Substitutions in a minibinder against a bacterial large polyvalent protein associated domain-containing protein

Target sequence: MEKKTYITEAERKKCRRVADAFAELEDADVVVVDVGRYGFVKLQYYTPPIGFENDFTFTDSRELFEDLWQEWLNMQLYWIAEGTPLLEDGYDEVFKSLPEEKQNELMGRKKHFAKTAGIEIM

Starting binder, 65 residues: SGYLRKNGKMLKELASNSGNPAAVTQESVNERISELVDAYEEDDEEGALSDLIAEIKEFLMSLIQ

Co-folded model of the target and the binder:
């Protein structure tokens, strides 16, 4: 039986840099943990009594980056659309509803995170 | 943000809900998590990662109460 894939040391270093690039998120409700050979685990935190629920494991730095970017983007979209009916249509619809200038601003921030994290955006 | 090392807001929330807030620091949390991870370093059993994640969640929740 084949072993499960463990994170390589090279990818683990990249994942740490990715996690550090997102460490300055203002209102993150996630915790990212370096779990050694298993890679990195994202835990979603909810106010007690729920606590820590949902976990996601990453062994690929690009996948970790895209996931953390999506967490940040959804947080921005939530605050933009809070209290409006758009939020019921989902985050993709909220993003599409924004002026092109605002969409470009948010995606420019993705490029900033990618540069800090050492991730190439294609 | 909730990156374990990064988000002082998360650490402050855990500490404010803790019975011993002074003991809840980035250093002490990281140290305990490293100990848990090390305990599973040579564990090739099926479900080892899930067990490790559960212990990490349990530890973090214990800081709240």
């Amino acid at each position: 039986m084949e072993k499960k894939t463990y994170i390589t040391e090279a990818e683990r270093k990249k994942c740490r840099r990715v996690a550090d690039a997102f460490a300055e998120l203002e209102d993150a409700d996630v915790v990212v943990v370096d779990v050694g050979r298993y890679g990195f685990v994202k835990l979603q935190y909810y106010t007690p009594p729920i606590g820590f629920e949902n976990d996601f494991t990453f062994t690929d730095s690009r996948e970790l980056f895209e996931d953390l970017w999506q967490e940040w983007l959804n947080m921005q979209l939530y605050w933009i659309a809070e209290g409006t009916p758009l939020l019921e249509d989902g985050y993709d619809e909220v993003f599409k509803s924004l002026p092109e200038e605002k969409q470009n601003e948010l995606m420019g921030r993705k490029k900033h995170f990618a540069k800090t994290a050492g991730i190439e955006i294609m | 943000s909730g990156y374990l090392r990064k988000n002082g807001k998360m650490l402050k929330e855990l500490a404010s809900n803790s019975g011993n807030p002074a003991a809840v620091t980035q250093e002490s949390v990281n140290e305990r998590i490293s100990e848990l991870v090390d305990a599973y370093e040579e564990d090739d059993e099926e479900g080892a990662l899930s067990d490790l994640i559960a212990e990490i969640k349990e530890f973090l929740m214990s800081l709240i109460q």

The site centred on the target's β-sheet and adjoining loops. The binder's single strand paired with the target backbone at V32, while its three helices covered target residues including V31, V35, Y38, Y45 and F52. All structures and binding effects described here were computed, not measured. Each mutant was compared with the baseline, the best design up to that point.

1. Y3L and L60V changed a strand residue that grazed target V31 and V32 and a helix 3 residue resting on target F52. Introduced together, they were a predicted setback for binding. L3 made no stable contact and V60 still reached target F52, but the binder shifted and its D44 lost a hydrogen bond to target Y6. The shorter valine may have fitted less well, although its effect was not isolated.

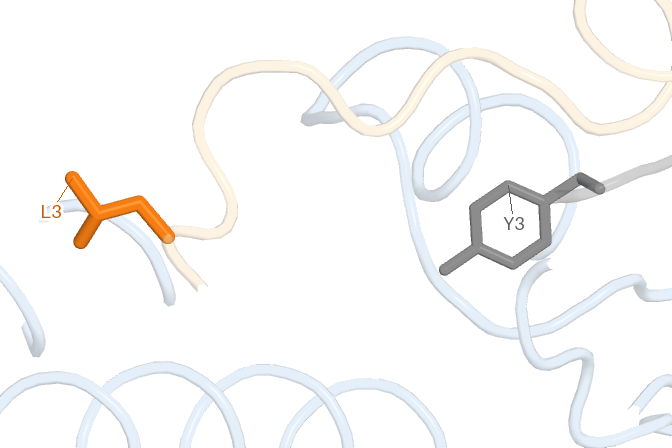
Y3L is shown with the old binder overlaid on the new pose, the old side chain gray and the new one orange; no target residue (otherwise blue) is near enough to appear. These views use one predicted model apiece and draw its polar contacts as dashes; the discussion ignores those that don't recur across predictions.

2. R5Y replaced a strand arginine that formed a salt bridge with target D20. Against the baseline, this mutant won on predicted affinity and was carried forward. Y5 lay against target R16, A19, D20, V32, D34 and F40, and its backbone hydrogen-bonded to that of V32. Nonpolar contact between the target's helix and sheet probably suited this position better than a flexible, charged side chain.

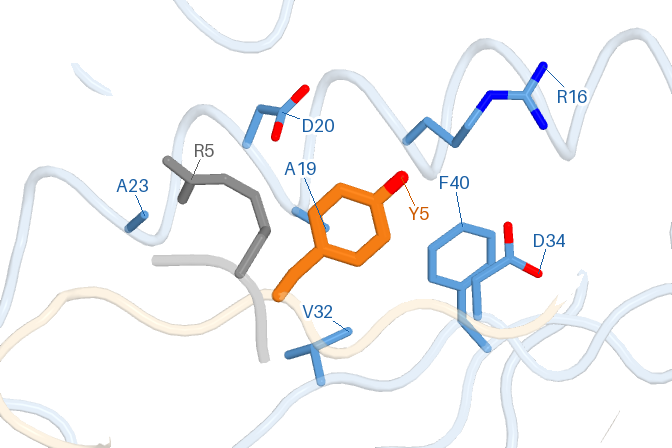
R5Y is shown with target R16, A19, D20, A23, V32, D34 and F40.

3. Y3D and Y5F altered two strand tyrosines, the first backbone-paired with target D34 and the second lying between the target's helix and sheet. The mutant was expected to keep the baseline's affinity and was not retained. D3 added a salt bridge to target R16, and F5 kept all the tyrosine's partners except target D34. Neither the salt bridge nor the Y5 hydroxyl seemed decisive, unless their effects cancelled.

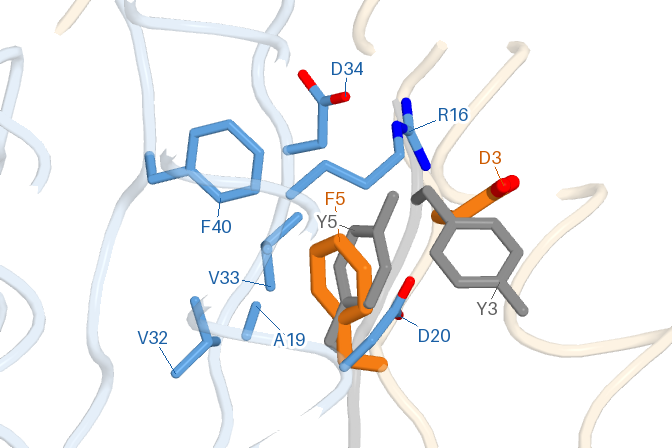
Y3D and Y5F are shown with target residues including R16, A19, D20, V32, D34 and F40.

4. K6E and M10I changed a loop lysine that brushed target A23 and a helix 1 methionine touching target D29, V30, V31 and Y45. The pair was a predicted improvement for binding and entered the baseline. E6 met target V31, I10 exchanged target V30 for F52, and binder G2 gained a backbone hydrogen bond to target D34, although binder Y5 lost target R16 and F40. Isoleucine may have fitted the hydrophobic patch better, but neither substitution was tested alone.

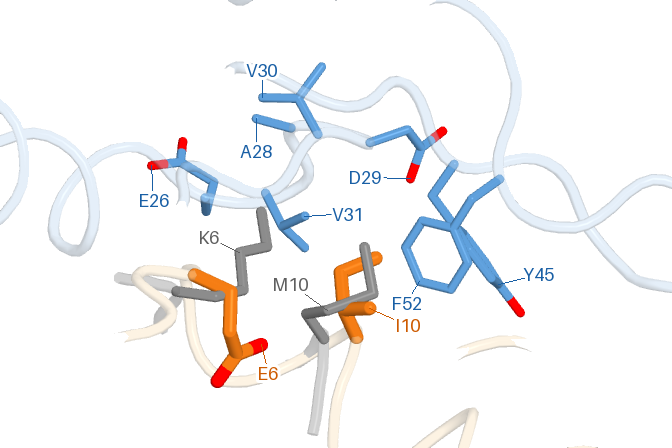
K6E and M10I are shown with target residues including D29, V30, V31, Y45 and F52.

5. L49I replaced a helix 3 leucine lying against target Y38 and T57. The mutant tied with the baseline on computed affinity and was set aside. I49 kept both partners, suggesting that this surface accepted either branching pattern.

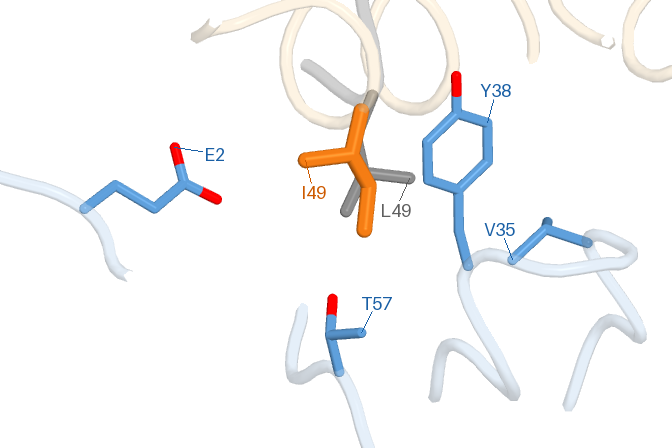
L49I is shown with target E2, V35, Y38 and T57.

6. N7I and I10L changed a loop asparagine hydrogen-bonded to the backbone of target A28 and the isoleucine touching target D29, V31, Y45 and F52. The mutant was predicted to lose affinity. I7 contacted target V31 but could not form the side-chain hydrogen bond, and L10 lost target D29. Binder E6 also left target V31, and binder E13 lost its hydrogen bond to target Y45. Removing the loop's polar anchor, reshaping position 10, or both could have been responsible.

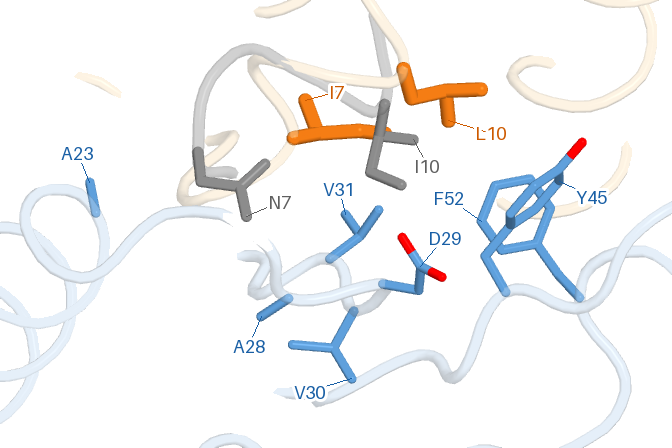
N7I and I10L are shown with target residues including A28, D29, V31, Y45 and F52.

7. Y3F removed the hydroxyl from a strand residue whose backbone paired with target D34. It was a neutral change for modelled binding and was not adopted. F3 preserved the pairing, so the hydroxyl appeared dispensable.

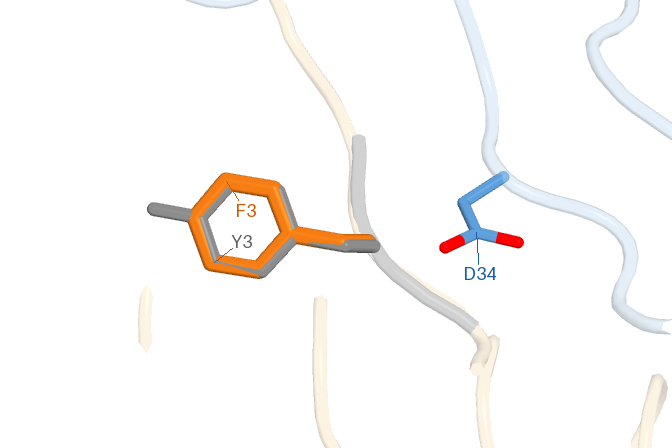
Y3F is shown with target D34.

8. Y5V shortened the strand residue that now touched target A19, D20 and V32. The mutant matched the baseline in predicted affinity, and Y5 stayed. V5 kept target A19 and the backbone bond to V32, while binder Y3 gained contacts with target R16 and D34. A small nonpolar side chain may therefore have sufficed, perhaps with help from the nearby tyrosine.

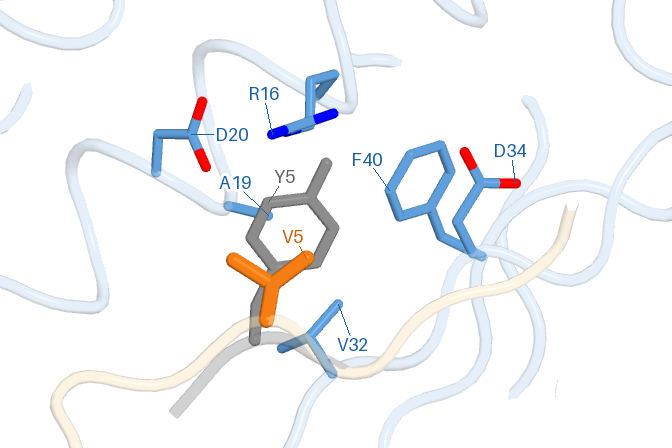
Y5V is shown with target R16, A19, D20, V32, D34 and F40.

9. I10H and V37F replaced the isoleucine on target D29, V31, Y45 and F52 and a helix 2 valine on target V35. The mutant was expected to lose affinity. H10 hydrogen-bonded to the backbone of target A28 but gave up D29 and F52. F37 touched target V35 and G36, while binder I33 lost target V33. A polar ring on a hydrophobic patch and added bulk in helix 2 were both plausible causes.

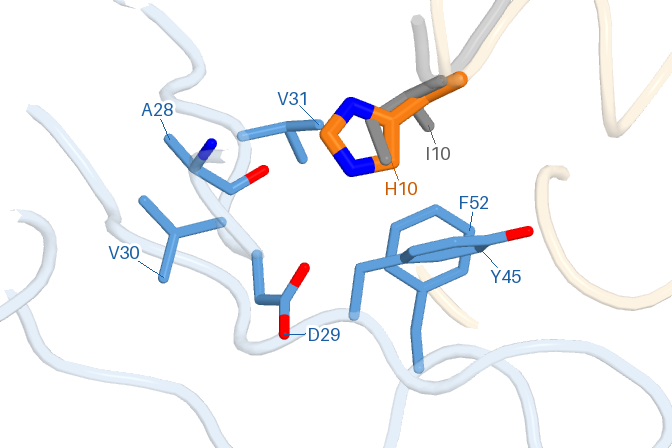
I10H is shown with target A28, D29, V30, V31, Y45 and F52.

10. E41W changed a helix 2 residue linked through its backbone to target R37. The substitution was neutral for predicted binding and was not kept. W41 made the same hydrogen bond and no new contact, which probably explained why the larger side chain added nothing.

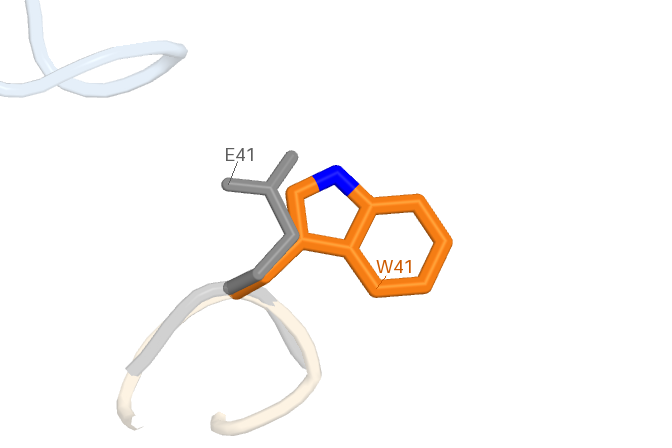
E41W is shown with no target residue close enough to draw.

11. E13V replaced a helix 1 glutamate that both touched and hydrogen-bonded to target Y45. The mutant tied on modelled affinity, leaving the baseline unchanged. V13 stayed against the ring without the hydrogen bond, suggesting that this bond contributed little net stability.

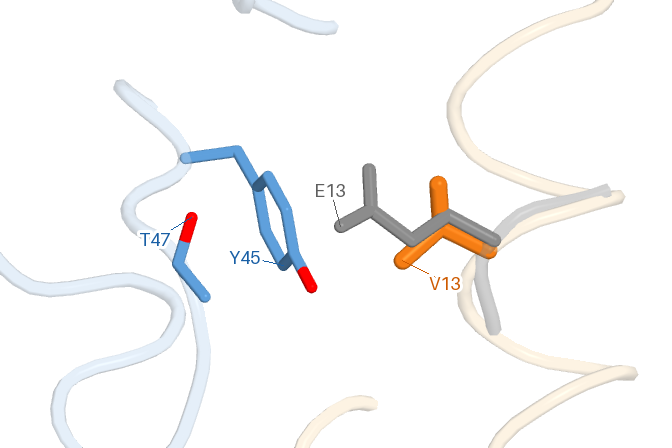
E13V is shown with target Y45 and T47.

12. E6S shortened the loop residue resting on target V31. The mutant was predicted to keep the baseline's affinity and was set aside. S6 still met target V31, although contacts elsewhere lapsed, including that of binder I10 with target F52. A negative charge at position 6 thus seemed unnecessary.

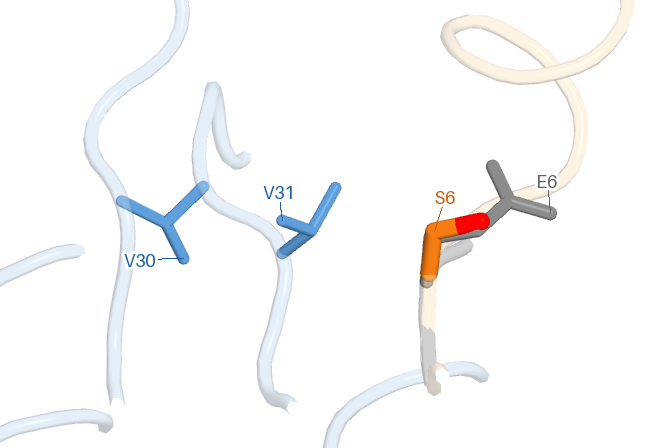
E6S is shown with target V30 and V31.

13. M61V altered a helix 3 methionine touching target loop residues I50 and G51. It was a neutral change for computed binding and was not retained. V61 only grazed target F52, implying that the methionine's loop contacts were of minor value.

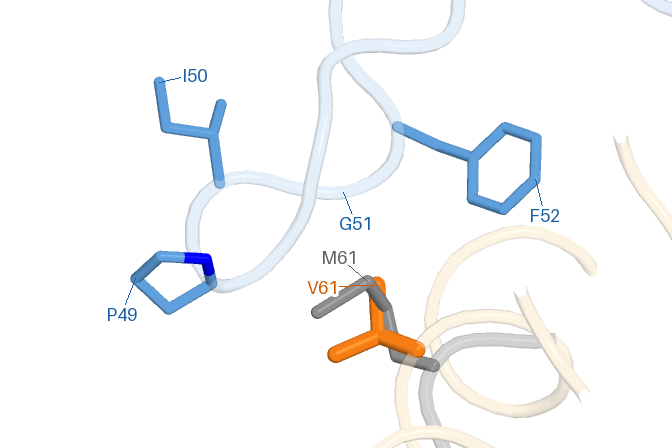
M61V is shown with target P49, I50, G51 and F52.

14. E46D shortened a loop glutamate in marginal contact with target K4. The mutant drew level on predicted affinity, and the baseline stood. D46 only skimmed target M1, E2 and K4, consistent with a conservative change at the rim of the interface.

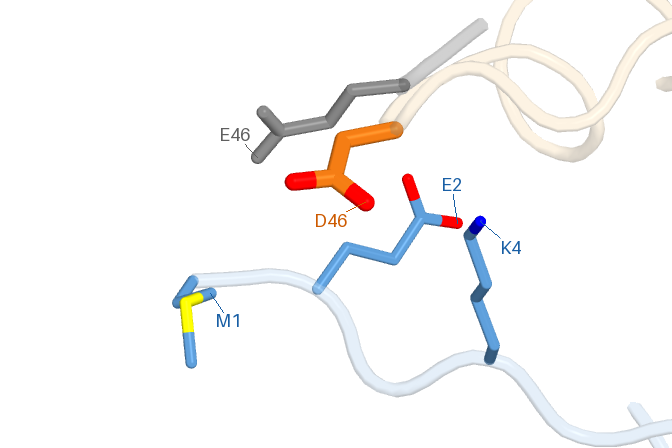
E46D is shown with target M1, E2 and K4.

15. Y3S removed the ring from the strand residue paired with target D34. The mutant was expected to maintain affinity and was not adopted. S3 kept the backbone hydrogen bond, as phenylalanine and aspartate had, so this position appeared to act mainly through its backbone.

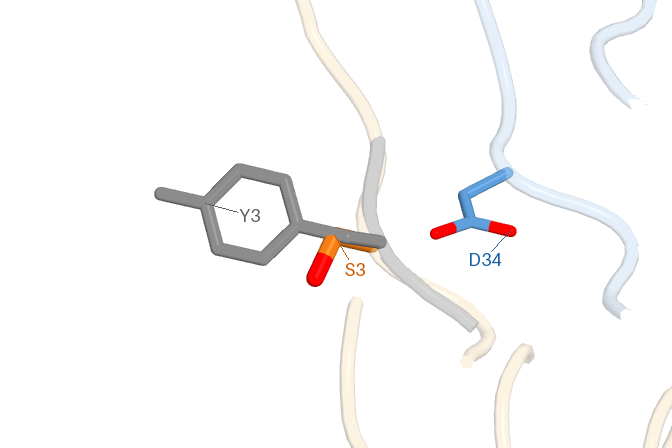
Y3S is shown with target D34.

16. N17K replaced a helix 1 asparagine that had no stable target contact. It was a predicted improvement for binding and was carried forward. K17 rested on target P48, binder K57 and M61 gained contact with target F52, and K57 hydrogen-bonded to the backbone of target E53. Binder G2 and I33 lost target D34 and V33, respectively. The lysine's long aliphatic stem probably reached the proline ring more readily and may have helped seat the binder around this target loop.

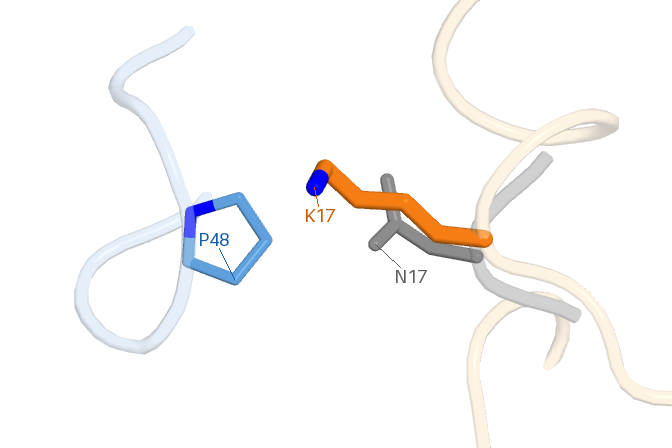
N17K is shown with target P48.

The best design combined R5Y, K6E, M10I and N17K. It ranked far above the starting binder in predicted binding, and its interface was modelled with confidence.

Final sequence: SGYLYENGKILKELASKSGNPAAVTQESVNERISELVDAYEEDDEEGALSDLIAEIKEFLMSLIQ

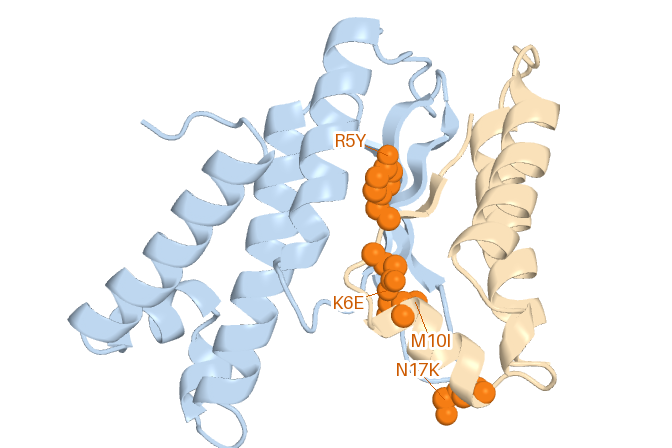
The final complex is shown with the target pale blue, the binder pale orange and the side chains from R5Y, K6E, M10I and N17K as orange spheres.

Overall, the predictions favored a binder that paired its strand with target V32 and D34 and covered the neighbouring hydrophobic surface. At binder position 5 they preferred an uncharged side chain reaching target A19, with tyrosine or valine both serving. They also favored isoleucine at position 10 against target V31, Y45 and F52, although this position was only ever changed alongside another, and lysine over asparagine at position 17 against target P48. Binder L4, L14, L52, I53 and I64 supplied further packing, and binder D44 and K57 formed salt bridges with target R37 and D55, respectively, but none of these was varied.

Binder positions 3, 6, 13, 41, 46, 49 and 61 each tolerated a single substitution without predicted gain. The changes to avoid were Y3L with L60V, N7I with I10L, and I10H with V37F. Although these pairs did not isolate a cause, they argued for keeping a hydrogen-bonding side chain at position 7, isoleucine at 10, a compact nonpolar residue at 37 and leucine at 60.